User: The target is the phosphocarrier protein HPr from an unclassified Chloroflexota bacterium, and the binder is a 77-residue minibinder.

Target sequence: MPSIELVVQNPTGLHARPAMLFARAAGACAARVTIENLDREGPPVDAKSLILVLSKGVERGHRIRLTAEGPDADEALRSLRELVESGIGEGAEGAKGA

Starting binder: MSSEEKYEKLRQNPEYRRLEKLLMEDPSKLTDEQLKRFLRLLFGAMGYAEEMKEDLPEIIEEWRKYLARREREKRNQ

Predicted structure:
């Protein structure tokens, strides 16, 4: 099962709006995707569930592991990497409220 | 108390653990009140309760979409 590790750089991490964007992107993938916060305790959870994504308490600077299973696993991970590295709609600098 | 200690204390809360397990294993059984309770516990521990309160209607809508999609997939098997 392929997996990637990423550092979340956007200012609010996976708060409500970034978490919604992330879970929607994962939900659009055919593969099953799990997310784990490597800087906090707790098991990997379904990345398509907004509520469970929020439960991982992912903040700016935290490392996450995404694992995918299914026919499009590599493409799913590539898409989610791109989203996270783009700042999940916030950019990496923390310019919030503009 | 540090944010790490608050999060760890949250995860040891029996009510939180029970709701988390239900979310992972059988999310269609959560009531709207149980979902709101879970989010209140989580956001309270994370220090984001006020910000997340403003987003709550959208969070609930996304939750309902997730459940509907999950149910459609079960019927199509």
């Amino acid at each position: 099962m392929p997996s990637i590790e990423l550092v979340v750089q956007n200012p609010t991490g996976l708060h409500a709006r970034p978490a919604m964007l992330f879970a929607r992107a994962a939900g659009a993938c055919a593969a099953r995707v799990t997310i784990e916060n490597l800087d906090r305790e707790g098991p990997p959870v379904d990345a398509k569930s907004l509520i469970l994504v929020l439960s991982k308490g992912v903040e700016r600077g935290h490392r996450i592991r995404l694992t995918a299973e299914g026919p499009d696993a590599d493409e799913a991970l590539r898409s989610l990497r791109e989203l996270v590295e783009s700042g999940i709609g916030e950019g990496a600098e923390g310019a919030k409220g503009a | 108390m540090s944010s790490e200690e608050k999060y760890e204390k949250l995860r040891q809360n029996p009510e939180y653990r029970r709701l988390e397990k239900l979310l992972m294993e059988d999310p269609s059984k959560l009531t709207d009140e149980q979902l709101k309770r879970f989010l209140r516990l989580l956001f309270g521990a994370m220090g984001y309760a006020e910000e997340m309160k403003e987003d709550l209607p959208e969070i609930i809508e996304e939750w309902r979409k997730y459940l509907a999609r999950r149910e459609r997939e079960k019927r199509n098997q």

Where does the binder sit?

Model: Its four helices cover a hydrophobic patch formed by the target's Leu50, Ile51, Leu52 and Leu54. Around that patch lie the target's His15, Ala16, Met20, Arg24 and a loop carrying Arg40. Every structure and binding effect here is computed, not measured. Each mutant is compared with the template, the best design so far. Swaps are always in the binder, and the partners they touch belong to the target.

User: Take phenylalanine 43 to leucine, glutamate 58 to tyrosine, glutamate 62 to asparagine and tryptophan 63 to glutamate. Originally Phe43 touches Leu54, Glu58 touches Met20, Glu62 forms a salt bridge with Arg24, and Trp63 lies against Ile51.

Model: This mutant is predicted to bind more weakly. Tyr58 keeps Met20 and Glu63 hydrogen-bonds to Ser49, but Leu43 falls short of Leu54 and Asn62 has no charge to pair with Arg24. Either loss could contribute.

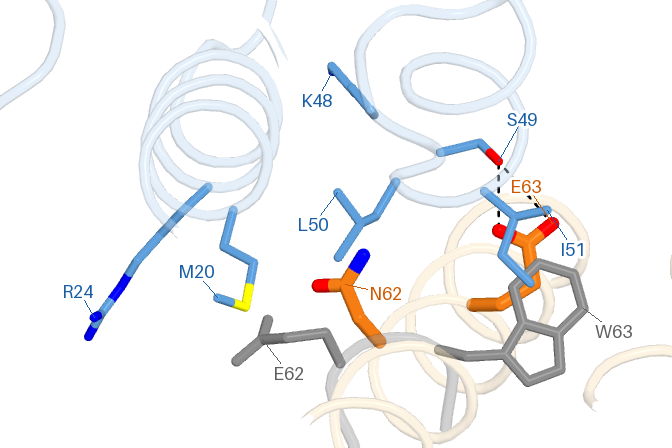
Tryptophan 63 to glutamate and glutamate 62 to asparagine near the target's Arg24, Ser49 and Ile51, with old side chains gray, new ones orange and target residues blue. Dashes in these pictures mark polar contacts in a single prediction; the text follows the consensus of the predictions, so the two can differ.

User: What about glutamate 4 to tyrosine with methionine 46 to phenylalanine? Glu4 grazes Arg40, while Met46 lies against Arg40, Gly57 and Glu59.

Model: Weaker binding is predicted. Tyr4 makes only glancing contact, Phe46 retains just Gly57, and the binder's hydrogen bonds to His15 disappear. A rigid ring may fit here less well than flexible methionine.

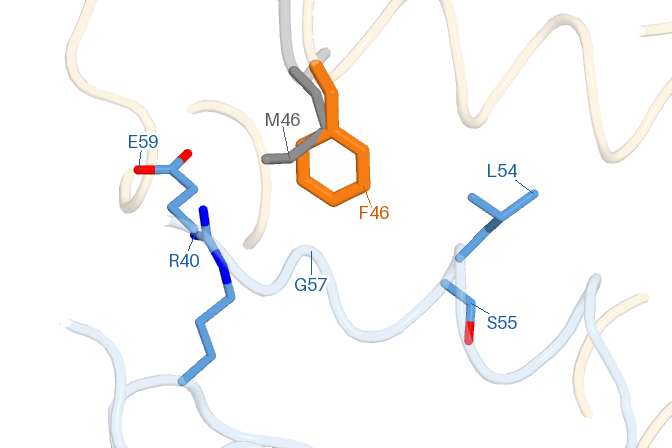
Methionine 46 to phenylalanine, with the target's Arg40, Gly57 and Glu59.

User: And glutamate 4 to aspartate, beside Arg40, with glutamate 58 to alanine, on Met20?

Model: Predicted binding is essentially unchanged, so the template stays. Asp4 forms a salt bridge with Arg40 and Ala58 still reaches Met20, but the binder's Glu51 loses its hydrogen bond to His15. The gain and loss may cancel.

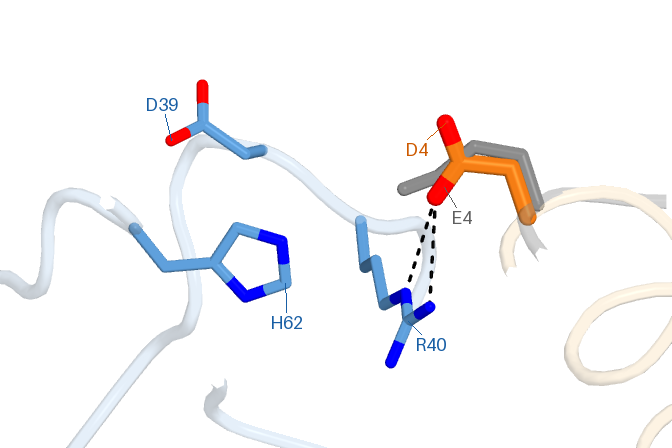
Glutamate 4 to aspartate, with the target's Asp39, Arg40 and His62.

User: Consider leucine 23 to alanine, alanine 45 to glycine, tyrosine 48 to arginine and tryptophan 63 to glutamine. Leu23 touches Ile51 and Leu52, Ala45 has no lasting partner, Tyr48 hydrogen-bonds to His15 and Glu59, and Trp63 touches Ile51.

Model: The mutant is predicted to bind more tightly and becomes the template, with all four swaps. Ala23 keeps Leu52, Gly45 stays clear of the target, Arg48 hydrogen-bonds to His15, and Gln63 keeps Ile51. Elsewhere the binder's Glu58 pairs with Arg17, Ser3 bonds to Glu59, and Tyr7 bonds to the backbone of Glu41. The binder may settle better overall, but no single swap can take the credit.

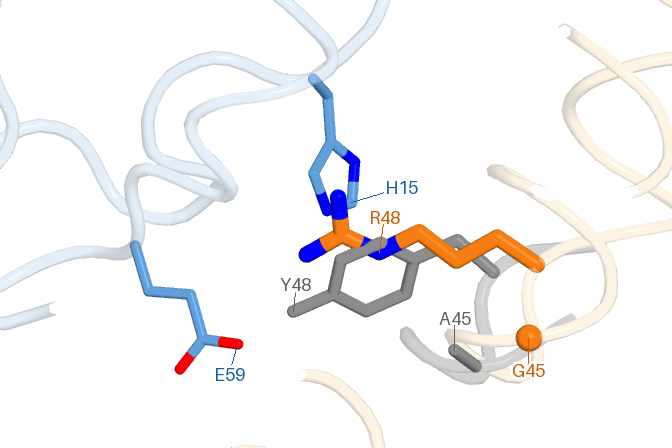
Tyrosine 48 to arginine and alanine 45 to glycine, with the target's His15 and Glu59.

User: What of leucine 42 to phenylalanine, glutamate 58 to aspartate, glutamate 62 to arginine and tyrosine 66 to phenylalanine? Leu42 covers Leu54 and Ser55, the glutamates pair with Arg17 and Arg24 respectively, and Tyr66 hydrogen-bonds to Asp46.

Model: Binding is predicted to be much weaker, and the complex is too uncertain to read contacts from. Plausibly Arg62 repels Arg24 and Phe42 crowds the patch, while Phe66 lacks the hydroxyl that bonded to Asp46.

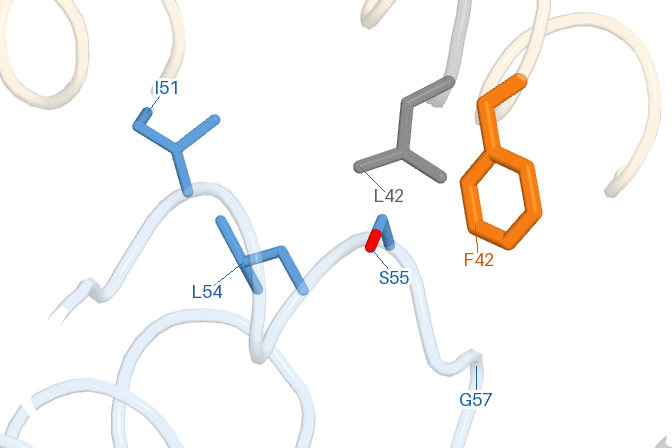
Leucine 42 to phenylalanine, with the target's Ile51, Leu54 and Ser55.

User: How about phenylalanine 38 to methionine and glutamate 58 to glycine? Phe38 rests on Ile51, and Glu58 meets Arg17 and Met20.

Model: The prediction is far weaker binding. Met38 keeps Ile51, but Gly58 loses the salt bridge and hardly reaches Met20. Alanine was tolerated at 58 in an earlier template, so glycine's tendency to loosen a helix, or the lost ring at 38, may matter more than the charge.

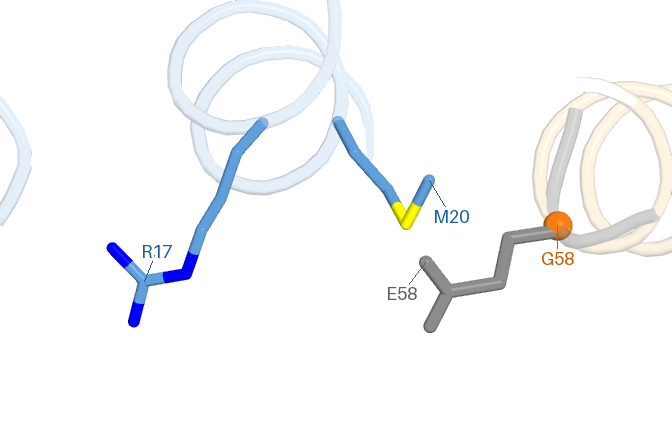
Glutamate 58 to glycine, with the target's Arg17 and Met20.

User: Then there is glutamate 20 to leucine with aspartate 55 to asparagine. Glu20 skims Leu52 and Ser55, and Asp55 touches Ala16.

Model: This pair is predicted to bind more tightly, and both swaps enter the template. Leu20 still only skims its neighbors, while Asn55 touches Met20 as well as Ala16, and the binder's Arg11 meets Glu41. Removing charges beside nonpolar target residues may make the surface easier to bury, though the two effects cannot be separated.

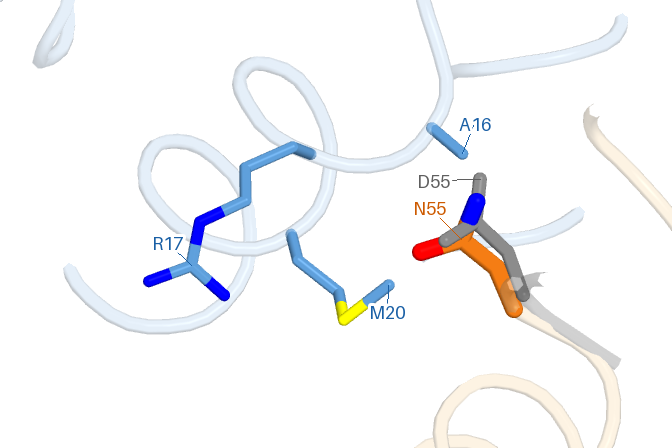
Aspartate 55 to asparagine, with the target's Ala16, Arg17 and Met20.

User: What happens with arginine 48 to glutamate and isoleucine 59 to phenylalanine? Arg48 lies against His15, and Ile59 against Leu50.

Model: That mutant is predicted to bind much more weakly. Phe59 adds Ala16 and Met20, but Glu48 hardly reaches His15, and the binder's first helix loses contacts with Arg40 and Glu41. A negative charge may be unwelcome near the target's Glu59, or the ring may be too bulky.

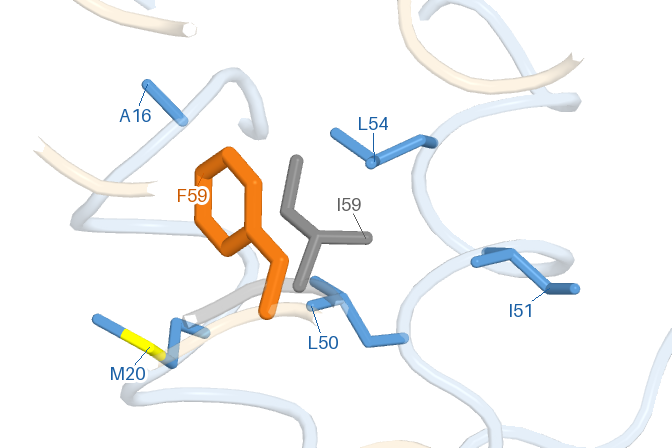
Isoleucine 59 to phenylalanine, with the target's Ala16, Met20 and Leu50.

User: Suppose arginine 48 to glutamate comes with glutamate 4 to isoleucine, arginine 11 to leucine and glutamate 51 to asparagine. In the template, Arg48 touches His15, Glu4 pairs with Arg40, Arg11 touches Glu41, and Glu51 hydrogen-bonds to His15 and the backbone of Ala16.

Model: Predicted binding drops sharply. Glu48 does bond to His15 here and Leu11 keeps Glu41, but Ile4 and Asn51 lose their partners. Removing two polar anchors probably contributes.

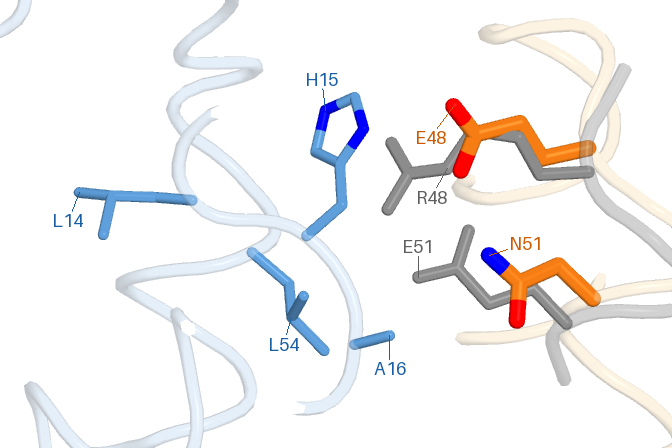
Arginine 48 to glutamate and glutamate 51 to asparagine, with the target's His15 and Ala16.

User: Take alanine 23 to leucine, arginine 48 to tyrosine, isoleucine 60 to methionine and leucine 67 to valine. Ala23 brushes Ile51 and Leu52, Arg48 touches His15, and the other two have no lasting partners.

Model: It is predicted to bind more weakly. Leu23 reaches Ile51 and Tyr48 bonds to Glu59, while Met60 and Val67 stay off the target. These added contacts do not explain the decline.

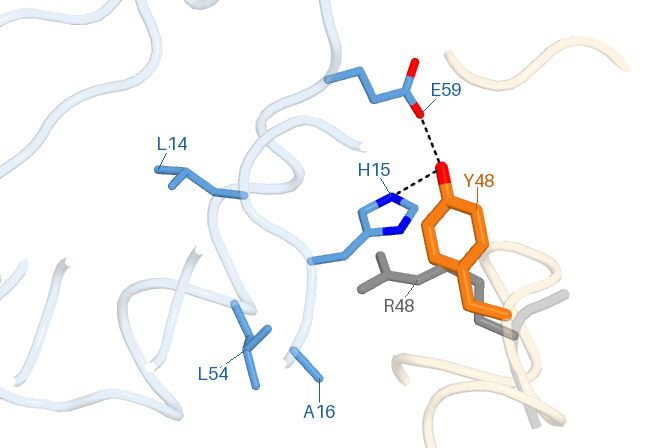
Arginine 48 to tyrosine, with the target's His15 and Glu59.

User: And methionine 24 to phenylalanine with leucine 39 to valine? Met24 sits against Pro43, Val45 and Leu52, and Leu39 grazes Ile51.

Model: Here the prediction is weaker binding. Both new residues keep the same partners, though the binder's Arg11 leaves Glu41. The contacts offer little explanation.

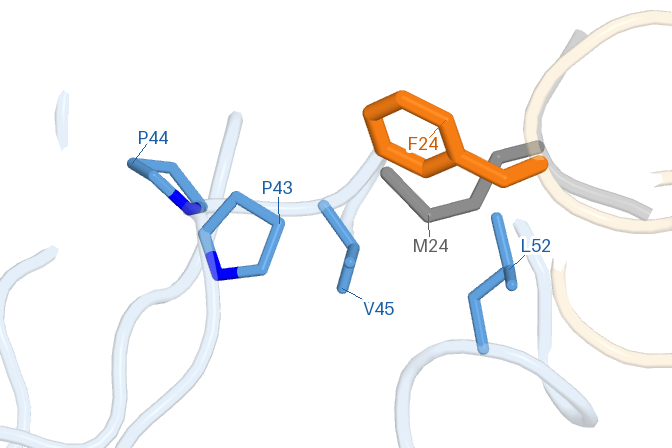
Methionine 24 to phenylalanine, with the target's Pro43, Val45 and Leu52.

User: What about phenylalanine 38 to histidine, glutamate 51 to leucine, glutamate 58 to lysine and glutamate 62 to aspartate? The old residues meet Ile51, His15 and Ala16, Met20, and Arg24 and Leu50, respectively.

Model: Much weaker binding is predicted. Asp62 keeps the salt bridge and Lys58 keeps Met20, but His38 nearly loses Ile51, and Leu51 touches Ala16 without any hydrogen bonds. Thinner hydrophobic cover and the lost hold on His15 are likely contributors.

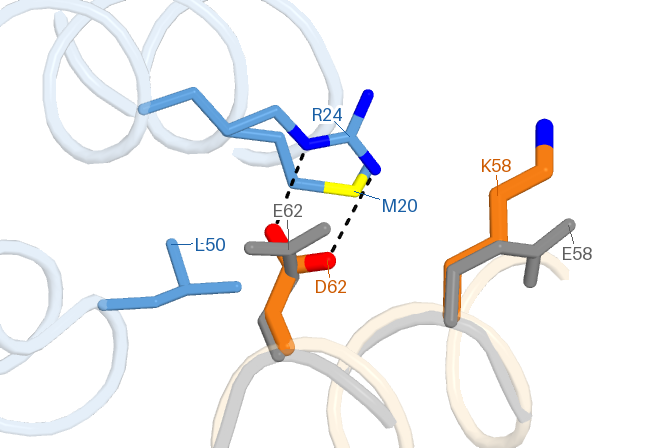
Glutamate 62 to aspartate and glutamate 58 to lysine, with the target's Met20, Arg24 and Leu50.

User: Consider glutamate 4 to aspartate, glutamate 8 to tyrosine, alanine 23 to leucine and glutamate 62 to tyrosine. Glu4 pairs with Arg40 and Glu62 with Arg24, while Glu8 brushes Glu41 and Ala23 brushes Ile51 and Leu52.

Model: This mutant is predicted to bind about as well as the template, which stays. Asp4 keeps its salt bridge, Tyr8 has no partner, and Leu23 touches Ile51. Tyr62 lies along Arg24 and hydrogen-bonds to the backbone of the target's Ala23 and Lys48, perhaps making up for the lost charge pair.

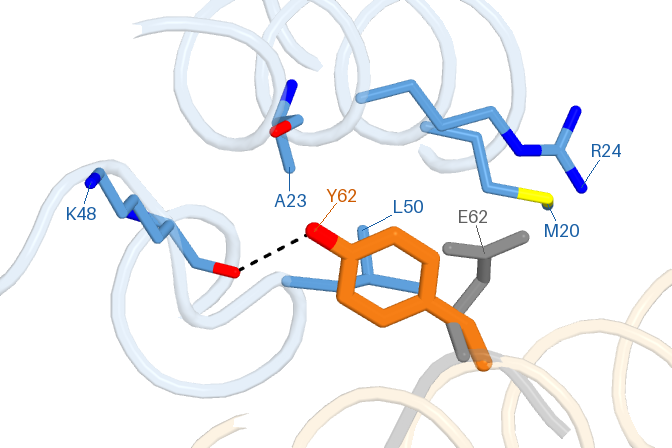
Glutamate 62 to tyrosine, with the target's Ala23, Arg24, Lys48 and Leu50.

User: How does tyrosine 16 to tryptophan fare with phenylalanine 43 to lysine? Tyr16 grazes Ser55, and Phe43 rests on Ala16 and Leu54.

Model: The pair is predicted to bind more weakly. Trp16 meets Ser55 more fully, but Lys43 loses both partners, and the binder's Glu51 lets go of the Ala16 backbone. Leucine also lost contact at 43, suggesting that the ring supplies useful hydrophobic reach.

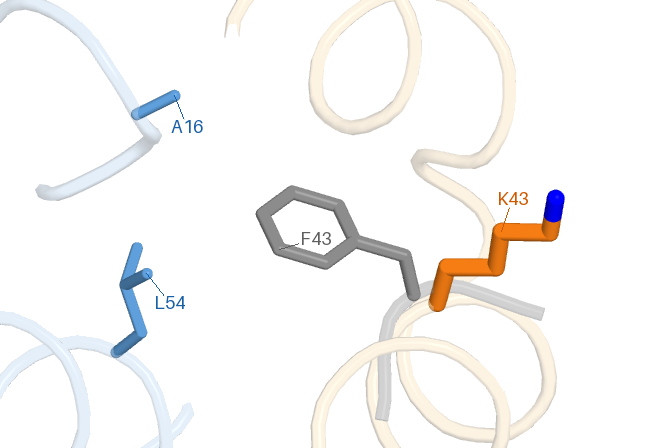
Phenylalanine 43 to lysine, with the target's Ala16 and Leu54.

User: What of glutamate 51 to tyrosine and glutamine 63 to lysine? Glu51 bonds to His15 and Ala16, and Gln63 touches Ile51.

Model: A large loss of binding is predicted. Both keep their neighbors, but Tyr51 makes neither hydrogen bond. Asparagine and leucine lacked them too, so glutamate's length and acceptor oxygens probably suit this spot, although Lys63 may share the blame.

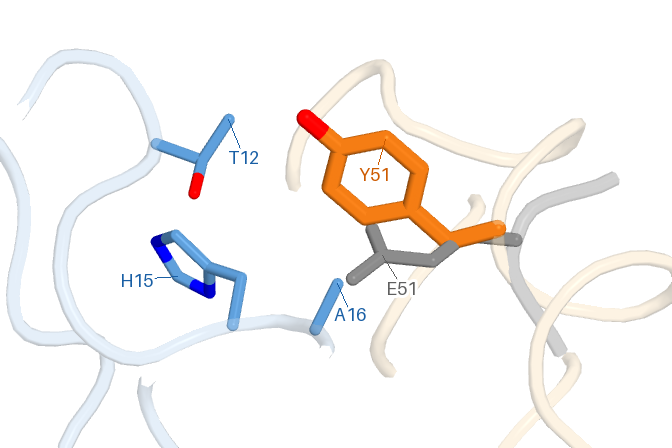
Glutamate 51 to tyrosine, with the target's Thr12, His15 and Ala16.

User: Take leucine 42 to glutamate, arginine 48 to tyrosine, isoleucine 59 to methionine and arginine 69 to phenylalanine. The old residues touch Leu54 and Ser55, His15, Leu50, and Gly27, respectively.

Model: The mutant is predicted to bind far more weakly, and the binder shifts on the target. Glu42 bonds to His15 and Ala16, Tyr48 moves over to Arg17, Pro18 and Glu90, Met59 adds Met20, and Phe69 loses contact. The binder's Ser3 also releases Arg40. Placing a charge against the hydrophobic patch may drive the move.

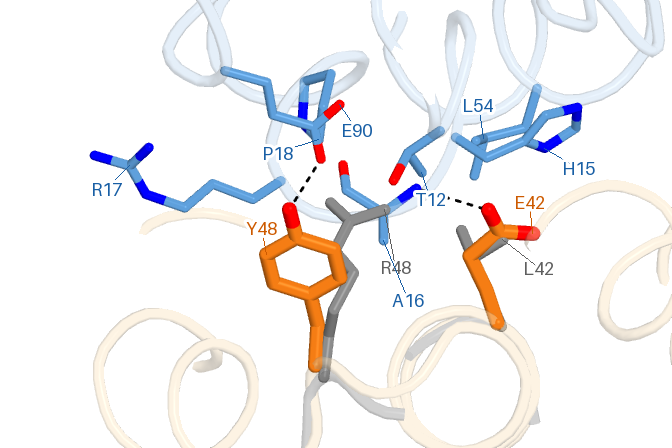
Arginine 48 to tyrosine and leucine 42 to glutamate near the target's His15, Ala16, Leu54 and Glu90, with the old binder overlaid on the new pose.

User: And glutamate 62 to tyrosine with glutamine 63 to leucine? Glu62 meets Arg24 and Leu50, and Gln63 meets Ile51.

Model: Predicted binding is much weaker. Tyr62 touches Met20, Arg24 and Leu50, and Leu63 trades Ile51 for Leu50. The backbone hydrogen bonds that tyrosine made in the earlier mutant are absent, so the lost salt bridge may go uncompensated.

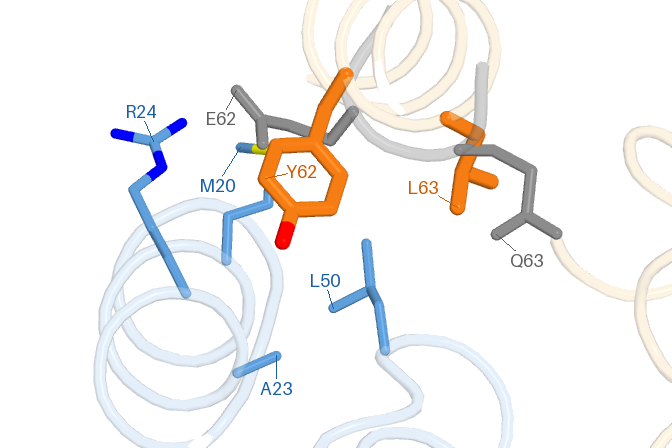
Glutamate 62 to tyrosine and glutamine 63 to leucine near the target's Met20, Arg24 and Leu50, with the old binder overlaid on the new pose.

User: Consider glutamate 4 to arginine, leucine 35 to phenylalanine, leucine 42 to isoleucine and glutamate 62 to leucine. Glu4 pairs with Arg40 and Glu62 with Arg24, Leu35 touches Ile51, and Leu42 covers Leu54 and Ser55.

Model: This one is predicted to bind much more weakly. Phe35 and Ile42 keep their partners, and Leu62 adds Met20, but both salt bridges vanish and Arg4 sits near the like-charged Arg40. Nonpolar contact apparently does not repay those losses.

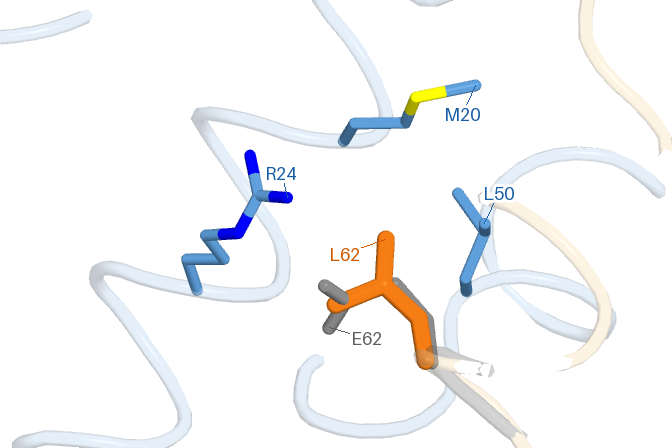
Glutamate 62 to leucine, with the target's Met20, Arg24 and Leu50.

User: What about serine 3 to glycine with arginine 48 to tyrosine? Ser3 hydrogen-bonds to Arg40 and Glu59, and Arg48 touches His15.

Model: Weaker binding is the prediction. Tyr48 bonds to His15 and Glu59, but Gly3 keeps only the backbone bond to Arg40. The missing hydroxyl may matter, as may the missing arginine, since every return to tyrosine at 48 accompanies a decline.

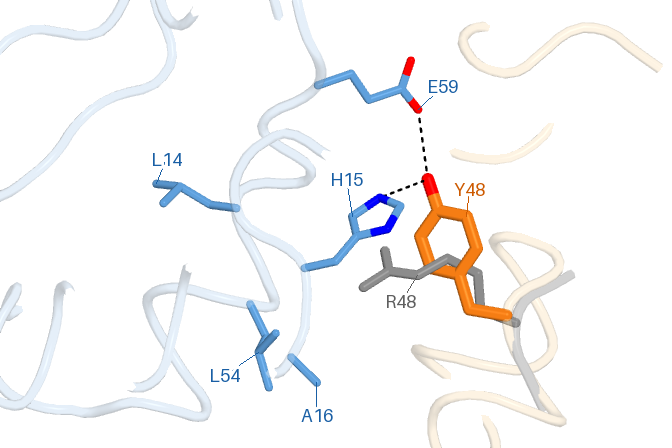
Arginine 48 to tyrosine, with the target's His15 and Glu59.

User: Which design is best overall?

Model: The template carrying leucine 23 to alanine, alanine 45 to glycine, tyrosine 48 to arginine, tryptophan 63 to glutamine, glutamate 20 to leucine and aspartate 55 to asparagine. It is predicted to bind much more tightly than the starting binder, with a confidently modelled interface.

Final binder: MSSEEKYEKLRQNPEYRRLLKLAMEDPSKLTDEQLKRFLRLLFGGMGRAEEMKENLPEIIEEQRKYLARREREKRNQ

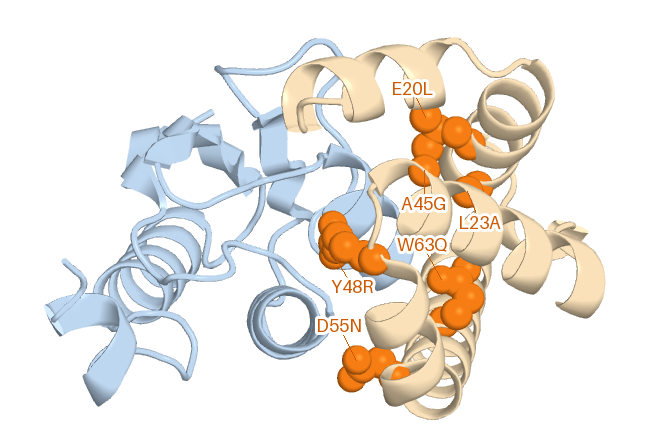
The whole final complex, with the target pale blue, the binder pale orange and side chains that differ from the start as orange spheres.

User: So what does this target want from a binder?

Model: The predictions favor a hydrophobic center with a polar rim, though no swap appears alone, so each preference is an inference. At the center, the binder's Leu35, Phe38, Leu42, Phe43 and Ile59 cover the target's Leu50, Ile51 and Leu54, while the binder's Met24 meets Pro43, Val45 and Leu52.

At the rim, they favor binder Glu51 for His15 and the Ala16 backbone, Arg48 beside His15, and Ser3 plus an acidic residue at 4 for Arg40. Binder Glu62 suits Arg24, with tyrosine tolerated only in the mutant where it bonds to the target's backbone, and Tyr66 supplies a hydroxyl for Asp46. Neutral Leu20, Asn55 and Gln63 belong to the favored combination.

They disfavor charges at binder positions 42 and 43, positive residues facing the target's arginines, glutamate at 48, glycine at 58, and trading the rim's hydrogen bonds for nonpolar bulk.